Substitutions in a minibinder against a PIN domain-containing protein

The target is a PIN domain-containing protein with this sequence: MRFLLDTHIFLFFINGDNSISKKIIEIINNPVTEKYISIVSIWEITIKTNIGKLKLKDDINSIYELLDKYRVKILQPSKDDFTTYSTLPLIHKDPFDRLIIAQALANDLTLITDDQYIKSYPNLKLF

The minibinder starts as: MTEEQRELLEEYRAFAKFMMNLAMEALKEQGFGNEYARAQFKDFFDFMQDKIDEIEEYLKKNN

The predicted pose of the binder on its target:
């Protein structure tokens, strides 16, 4: 099973937020589990941290070290991702979240999310 | 702002433009006649431009 982490789940994990389930923590901590995060999630976190709109528990310079530590691979966008994006229903209003949904569908990944709007999208493999 | 922070913000601005170009390539392959797809891509372009504008404003204020 191959996982895609949404931005919110990844932030909760790196900040030590107790709202994520133990099952999700076990998936992320397991070194043999295939795990991805979208580059748009990293982009958003990095920008917001550098302009003071987001505070991380640790220094932002550690984000790539955390990706290495937990063996989270960065998923780059493709034209196929945008083709899928263009077909999605407008249930979720955030284009980055819709692109993450598109990446999960286009790459046959199981999406880990706690967002109820994202969970309502058809054909998603959800954890 | 440190020079390292400035360079990082400039790289992410360039990446935002790269994503917009990639989205434009996908739109061209579908053709401009699909109104639903065009609206989705316009929404993405507007969103990305807002993000670029935010970065540019921050760079100006901290220059």
């Amino acid at each position: 099973m191959r996982f895609l982490l949404d931005t919110h789940i990844f932030l909760f994990f790196i900040n030590g937020d107790n709202s994520i389930s133990k099952k999700i923590i076990e998936i992320i901590n397991n070194p043999v589990t295939e795990k991805y995060i979208s580059i748009v999630s990293i982009w958003e976190i990095t920008i917001k941290t550098n302009i003071g709109k987001l505070k991380l528990k640790d220094d932002i310079n550690s984000i790539y070290e955390l990706l290495d530590k937990y063996r989270v691979k960065i998923l780059q966008p493709s034209k196929d991702d945008f083709t899928t994006y263009s077909t999605l229903p407008l249930i979720h209003k955030d284009p980055f979240d819709r692109l993450i949904i598109a990446q999960a569908l286009a790459n046959d990944l199981t999406l880990i999310t706690d967002d109820q709007y994202i969970k309502s999208y058809p054909n998603l493999k959800l954890f | 702002m440190t020079e390292e922070q400035r360079e990082l913000l400039e790289e992410y601005r360039a990446f935002a433009k790269f994503m917009m170009n990639l989205a434009m390539e996908a739109l061209k392959e579908q053709g401009f006649g699909n109104e639903y797809a065009r609206a989705q891509f316009k929404d993405f372009f507007d969103f990305m431009q807002d993000k670029i504008d935010e970065i540019e404003e921050y760079l100006k204020k901290n220059n």

All structures and binding effects here come from computation, not from experiment.

The first candidate makes the substitution K17Y in the binder's first helix, where the lysine has no lasting contact with the target. The result is a predicted gain, and Y17 joins the running best. The tyrosine makes no lasting contact either, so local contacts do not explain the result. A backbone hydrogen bond does appear between binder Q40 and target Y85, which may reflect an indirect effect on how the helices sit.

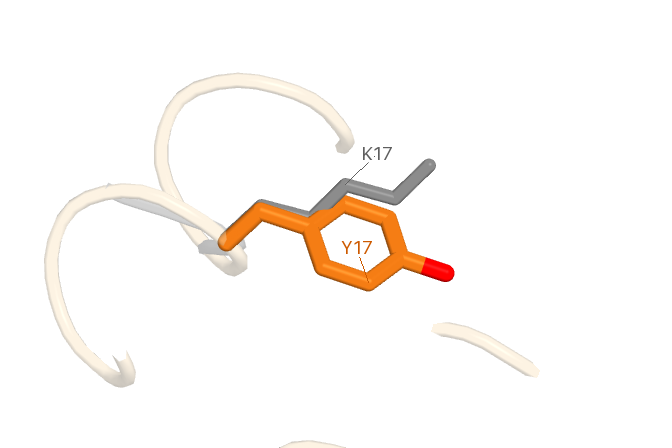
K17Y, with the old side chain in gray and the new one in orange; target residues, blue in the close-ups, are too distant to appear here. These views use one predicted model apiece and draw its polar contacts as dashes; the text counts only contacts that most of the models share.

The next candidate combines Y12A in the first helix with F47W in the second. Binder Y12 lies against target W43, T46 and I47 and has a backbone hydrogen bond to W43, while binder F47 rests on target P95 and F96. The pair brings a predicted gain, and both substitutions are carried forward.

A12 keeps the hydrogen bond and the contact with target I47, and W47 extends its reach to target V40 and W43. Binder E4 now hydrogen bonds to target N61 and binder L9 meets target N50 and I51, although binder F44 and M48 leave target F96. The smaller alanine may let the first helix settle closer, and the larger tryptophan may cover more hydrophobic surface, but their contributions cannot be separated.

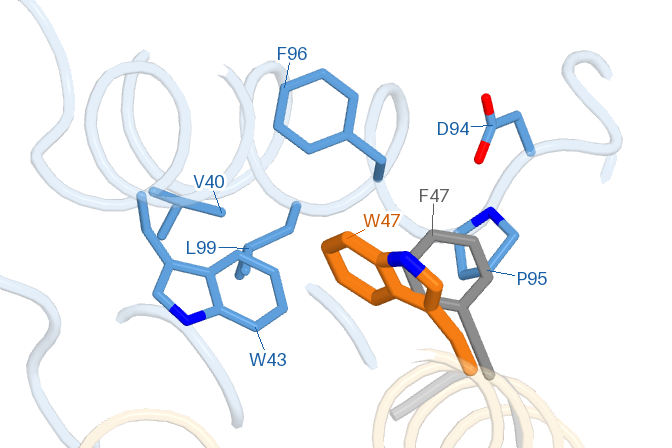
F47W beside target V40, W43, D94, P95, F96 and L99.

A16F and E29W both enlarge side chains on the first helix. Binder A16 only grazes target W43, and binder E29 forms a salt bridge with target K79. This candidate shows a large predicted loss. F16 presses against target W43 and I47, while binder A12 loses its hydrogen bond to that tryptophan and binder M19 loses contact with it. W29 gives up the salt bridge and just brushes target T83. Crowding around target W43 is a plausible cause, though either substitution could contribute.

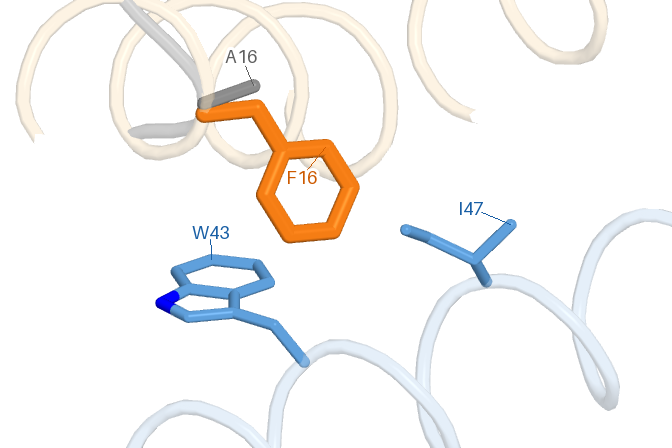
A16F with target W43 and I47.

Another candidate pairs A12S with E29A, changing the alanine next to target W43 and I47 and the glutamate paired with target K79. Predicted binding is about the same, so the running best stays. Serine reproduces the alanine's contacts, while A29 has no stable partner. It seems that position 12 accepts a small hydroxyl group and that the salt bridge adds little.

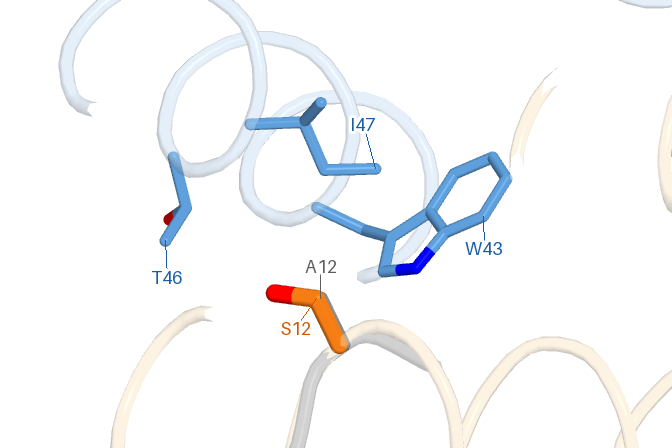
A12S among target W43, T46 and I47.

A12T comes with A37L, in the second helix. Binder A12 sits by target W43 and I47, and binder A37 lightly touches target S86. A large predicted loss follows. T12 keeps the backbone hydrogen bond and adds packing against target W43. L37 leans on target S86, while binder Q40 loses its packing there and binder Y36 loses target T87. The leucine may displace its neighbors, or the branched threonine may fit poorly in a tight helical site.

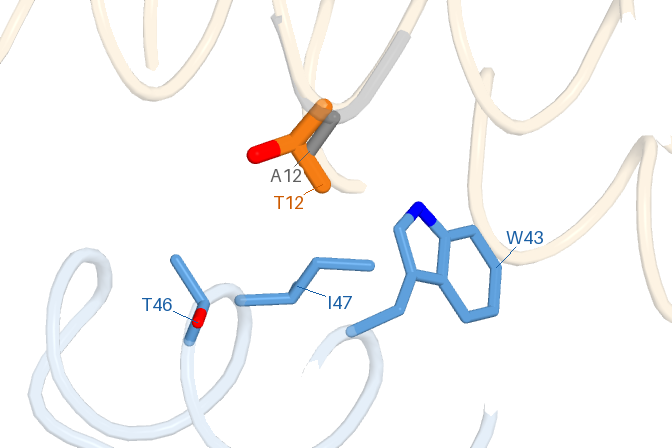
A12T next to target W43, T46 and I47.

Next are A23K and Y36N. Binder A23 touches target F82, and binder Y36 lies along target T87 and L88, hydrogen bonding to the L88 backbone. Together they produce a large predicted loss. K23 forms hydrogen bonds to target S86 and the backbone of F82, and the shorter N36 bonds to the S86 backbone in place of L88. Meanwhile binder Q40 loses its hydrogen bonds to target Y85, and binder F41 leaves target F82. The new polar contacts probably fail to repay this disruption, and partly burying a lysine may add to the cost.

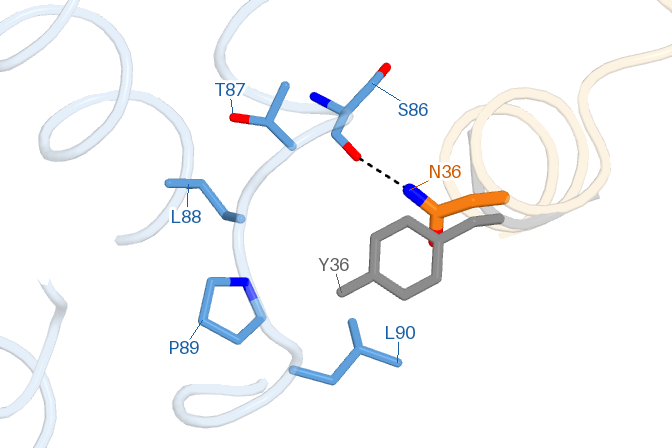
Y36N alongside target S86, T87, L88, P89 and L90.

M19N, on its own, replaces a first-helix methionine that rests against target W43. The outcome is a predicted loss. Asparagine only skims target P77 and F82, and contacts between binder F15 and target P77 and between binder K51 and target I47 disappear. A short polar amide is probably a poor substitute for a flexible hydrophobic chain among these rings.

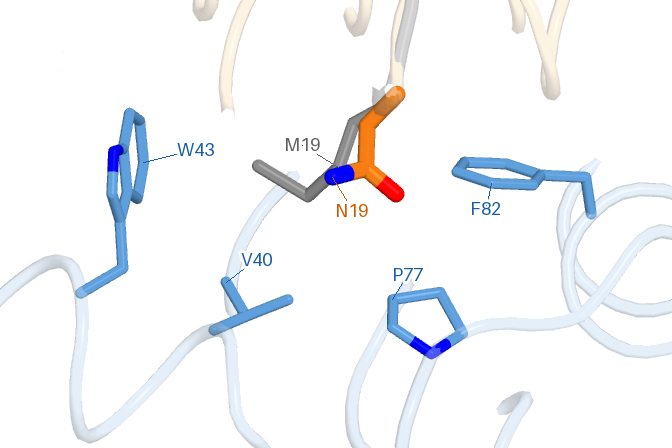
M19N with target V40, W43, P77 and F82.

W47H and Y58V alter the second helix. Binder W47 spans target V40, W43, P95 and F96, while binder Y58 touches target I51 and hydrogen bonds to the backbone of target N50. The prediction hardly moves, and neither is kept. Histidine holds only target P95 and F96, and valine retains target I51 without the hydrogen bond. New contacts, including binder F44 against target F96, may offset what is lost.

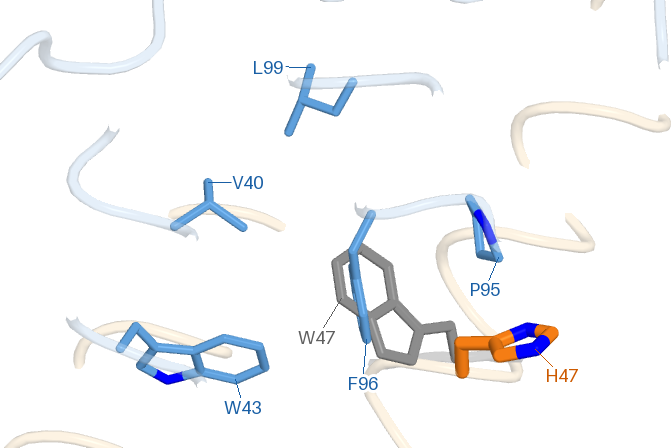
W47H near target V40, W43, P95, F96 and L99.

T2S changes a binder loop residue with no regular target contact, and its companion Y58F removes the hydroxyl from the tyrosine beside target N50 and I51. Predicted binding is essentially unchanged, and the running best stands. S2 also has no partner, and F58 stays on target I51 but loses the bond to the N50 backbone. That hydrogen bond appears dispensable.

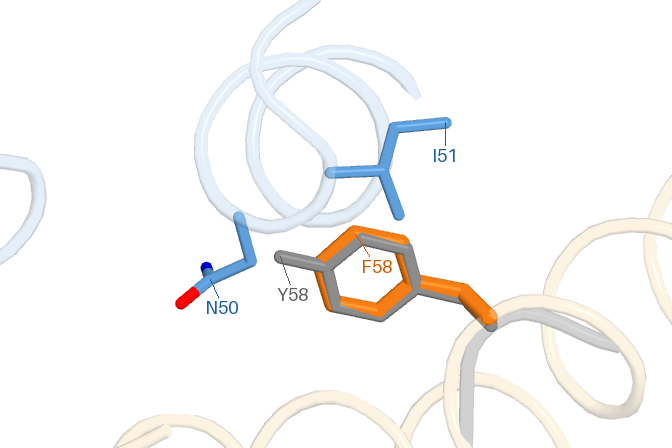
Y58F beside target N50 and I51.

The following candidate joins A23M to W47H. The alanine contacts target F82, and the tryptophan covers target V40, W43, P95 and F96. There is no clear predicted gain or loss, so both are set aside. M23 remains against target F82, and H47 again gives up target V40 and W43. Position 23 seems to have room for a longer nonpolar chain, which suggests that length alone was not the trouble with the earlier lysine candidate.

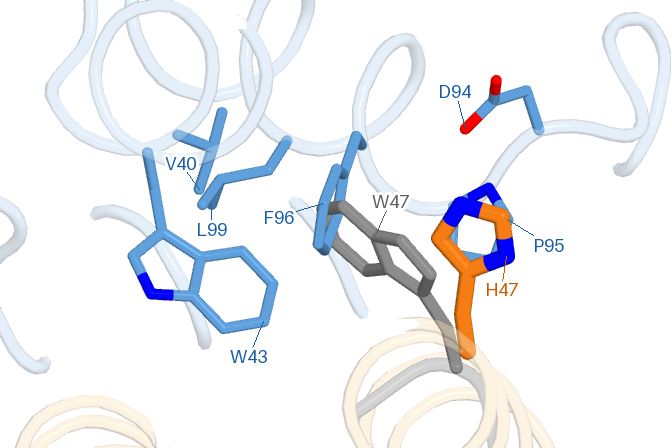
W47H with target V40, W43, D94, P95, F96 and L99.

F15I is tried with A37L. In the first helix, binder F15 contacts target I39, W43 and P77, while binder A37 just reaches target S86. The predicted loss is large. I15 keeps only target W43, and L37 again settles on target S86 as binder Y36 loses target T87. Isoleucine probably cannot span the patch that the ring covers. Still, both candidates carrying A37L fare badly, so the leucine is also suspect.

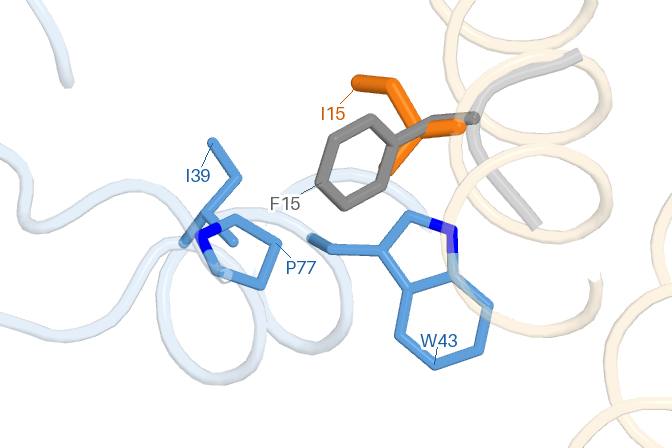
F15I facing target I39, W43 and P77.

W47H now comes with Y58A, shrinking the tryptophan on target V40, W43, P95 and F96 and the tyrosine at target N50 and I51. This candidate is predicted to be level with the running best and is not adopted. H47 keeps target P95 and F96, and even alanine at 58 touches target I51. With histidine tolerated in three different pairings, the full reach of binder W47 looks optional, as does a ring at position 58.

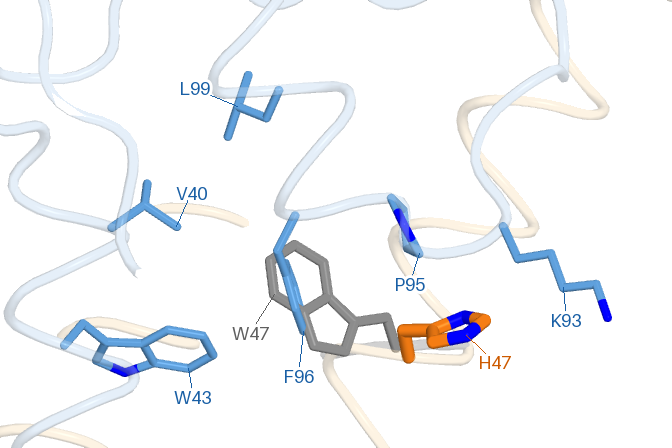
W47H amid target V40, W43, K93, P95, F96 and L99.

L8Q and Y36H change one residue in each helix. Binder L8 makes only glancing contact with target T46, N50 and I60, and binder Y36 rests on target T87 and L88 while bonding to the L88 backbone. This gives a predicted gain, and both enter the running best.

Q8 hydrogen bonds to target N50. H36 preserves the contact with target T87 and the bond to the L88 backbone, both of which asparagine lost, and also reaches target L90. Glutamine may suit this partly polar edge better than a loosely placed leucine, and histidine offers a compact ring that can donate a hydrogen bond. Either or both could account for the gain.

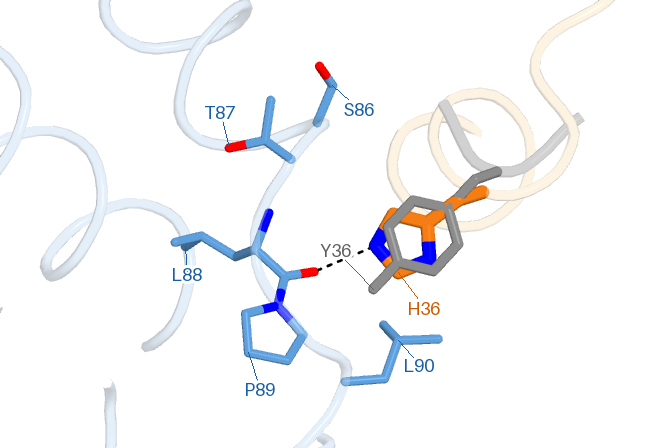
Y36H alongside target S86, T87, L88, P89 and L90.

E29S shortens the binder glutamate that forms the salt bridge with target K79. Predicted binding holds steady, and E29 is retained. Serine hydrogen bonds to the same lysine. As the E29A candidate also suggested, the charge seems to matter little, perhaps because water competes for the pairing.

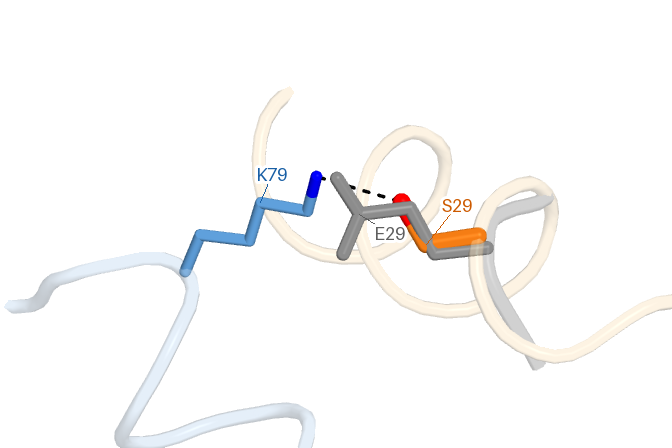
E29S with target K79.

E4S and A12Y act on the first helix, where binder E4 hydrogen bonds to target N61 and binder A12 sits against target I47 with a backbone bond to target W43. The combination yields a predicted loss. S4 no longer holds target N61, while the restored tyrosine contacts target W43, T46 and I47 and adds a hydrogen bond to T46. The tyrosine's bulk may cost more than those contacts return, or the missing bond at position 4 may be responsible.

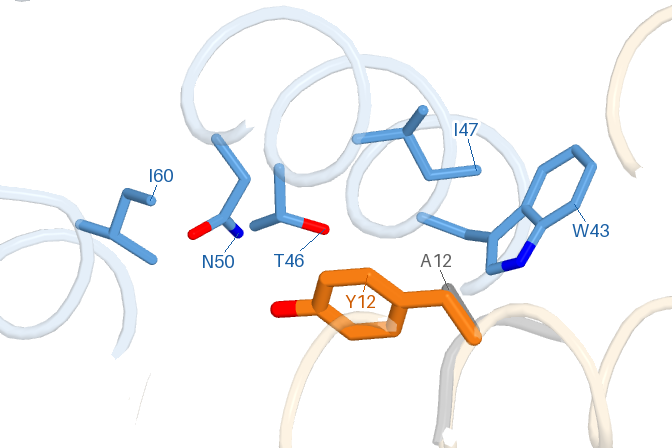
A12Y among target W43, T46, I47, N50 and I60.

Q40M replaces a second-helix glutamine that touches target Y85, S86, L90 and R98 and hydrogen bonds to R98 and the backbones of Y85 and L88. The predicted effect is neutral, and Q40 stays. Methionine loses the side-chain hydrogen bonds but keeps its backbone bond to target Y85 and fits against Y85, S86, L88 and R98. Nonpolar packing may roughly compensate, since burying an amide carries a cost of its own.

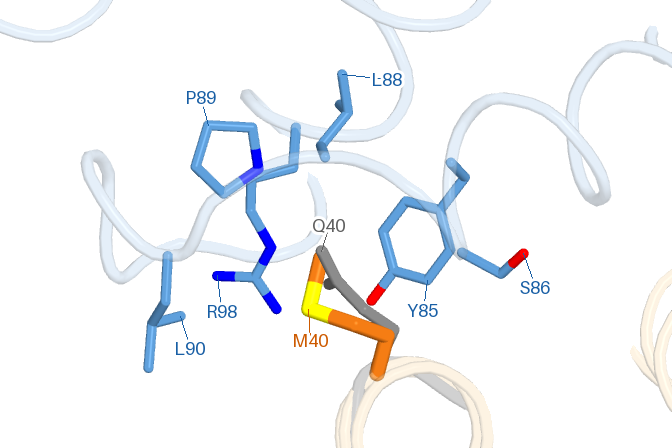
Q40M near target Y85, S86, L88, P89, L90 and R98.

The best design overall carries L8Q, Y12A, K17Y, Y36H and F47W. It shows a large predicted gain over the start, and its interface is modelled with confidence. Its sequence is: MTEEQREQLEEARAFAYFMMNLAMEALKEQGFGNEHARAQFKDFFDWMQDKIDEIEEYLKKNN

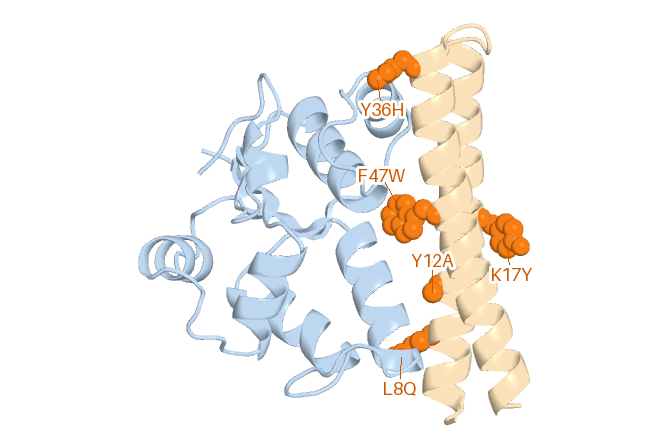
The whole final complex, with the target in pale blue, the binder in pale orange and the side chains that differ from the start as orange spheres.

The predictions favor a binder that covers the hydrophobic surface around target W43 and F82 without crowding it. Near target W43, that means methionine at binder position 19, probably an aromatic ring at 15, and probably small residues at 12 and 16. Binder L22, A23, A26, F41 and F44 surround target F82, though only position 23 was varied, with methionine tolerated. At binder position 47, either tryptophan or histidine serves against target P95 and F96.

Toward the edges, the favored design has glutamine at binder position 8 bonding to target N50 and a hydrogen-bonding ring at 36 reaching the backbone of target L88. Tyrosine at 17 is predicted to help without a lasting contact. Binder position 40 accepts glutamine or methionine, and positions 29 and 58 tolerate much smaller side chains. The predictions argue against a short polar residue at 19. They also caution against threonine or tyrosine at 12, isoleucine at 15, phenylalanine at 16, lysine at 23, tryptophan at 29, asparagine at 36 and leucine at 37, although each of these was introduced only alongside another substitution.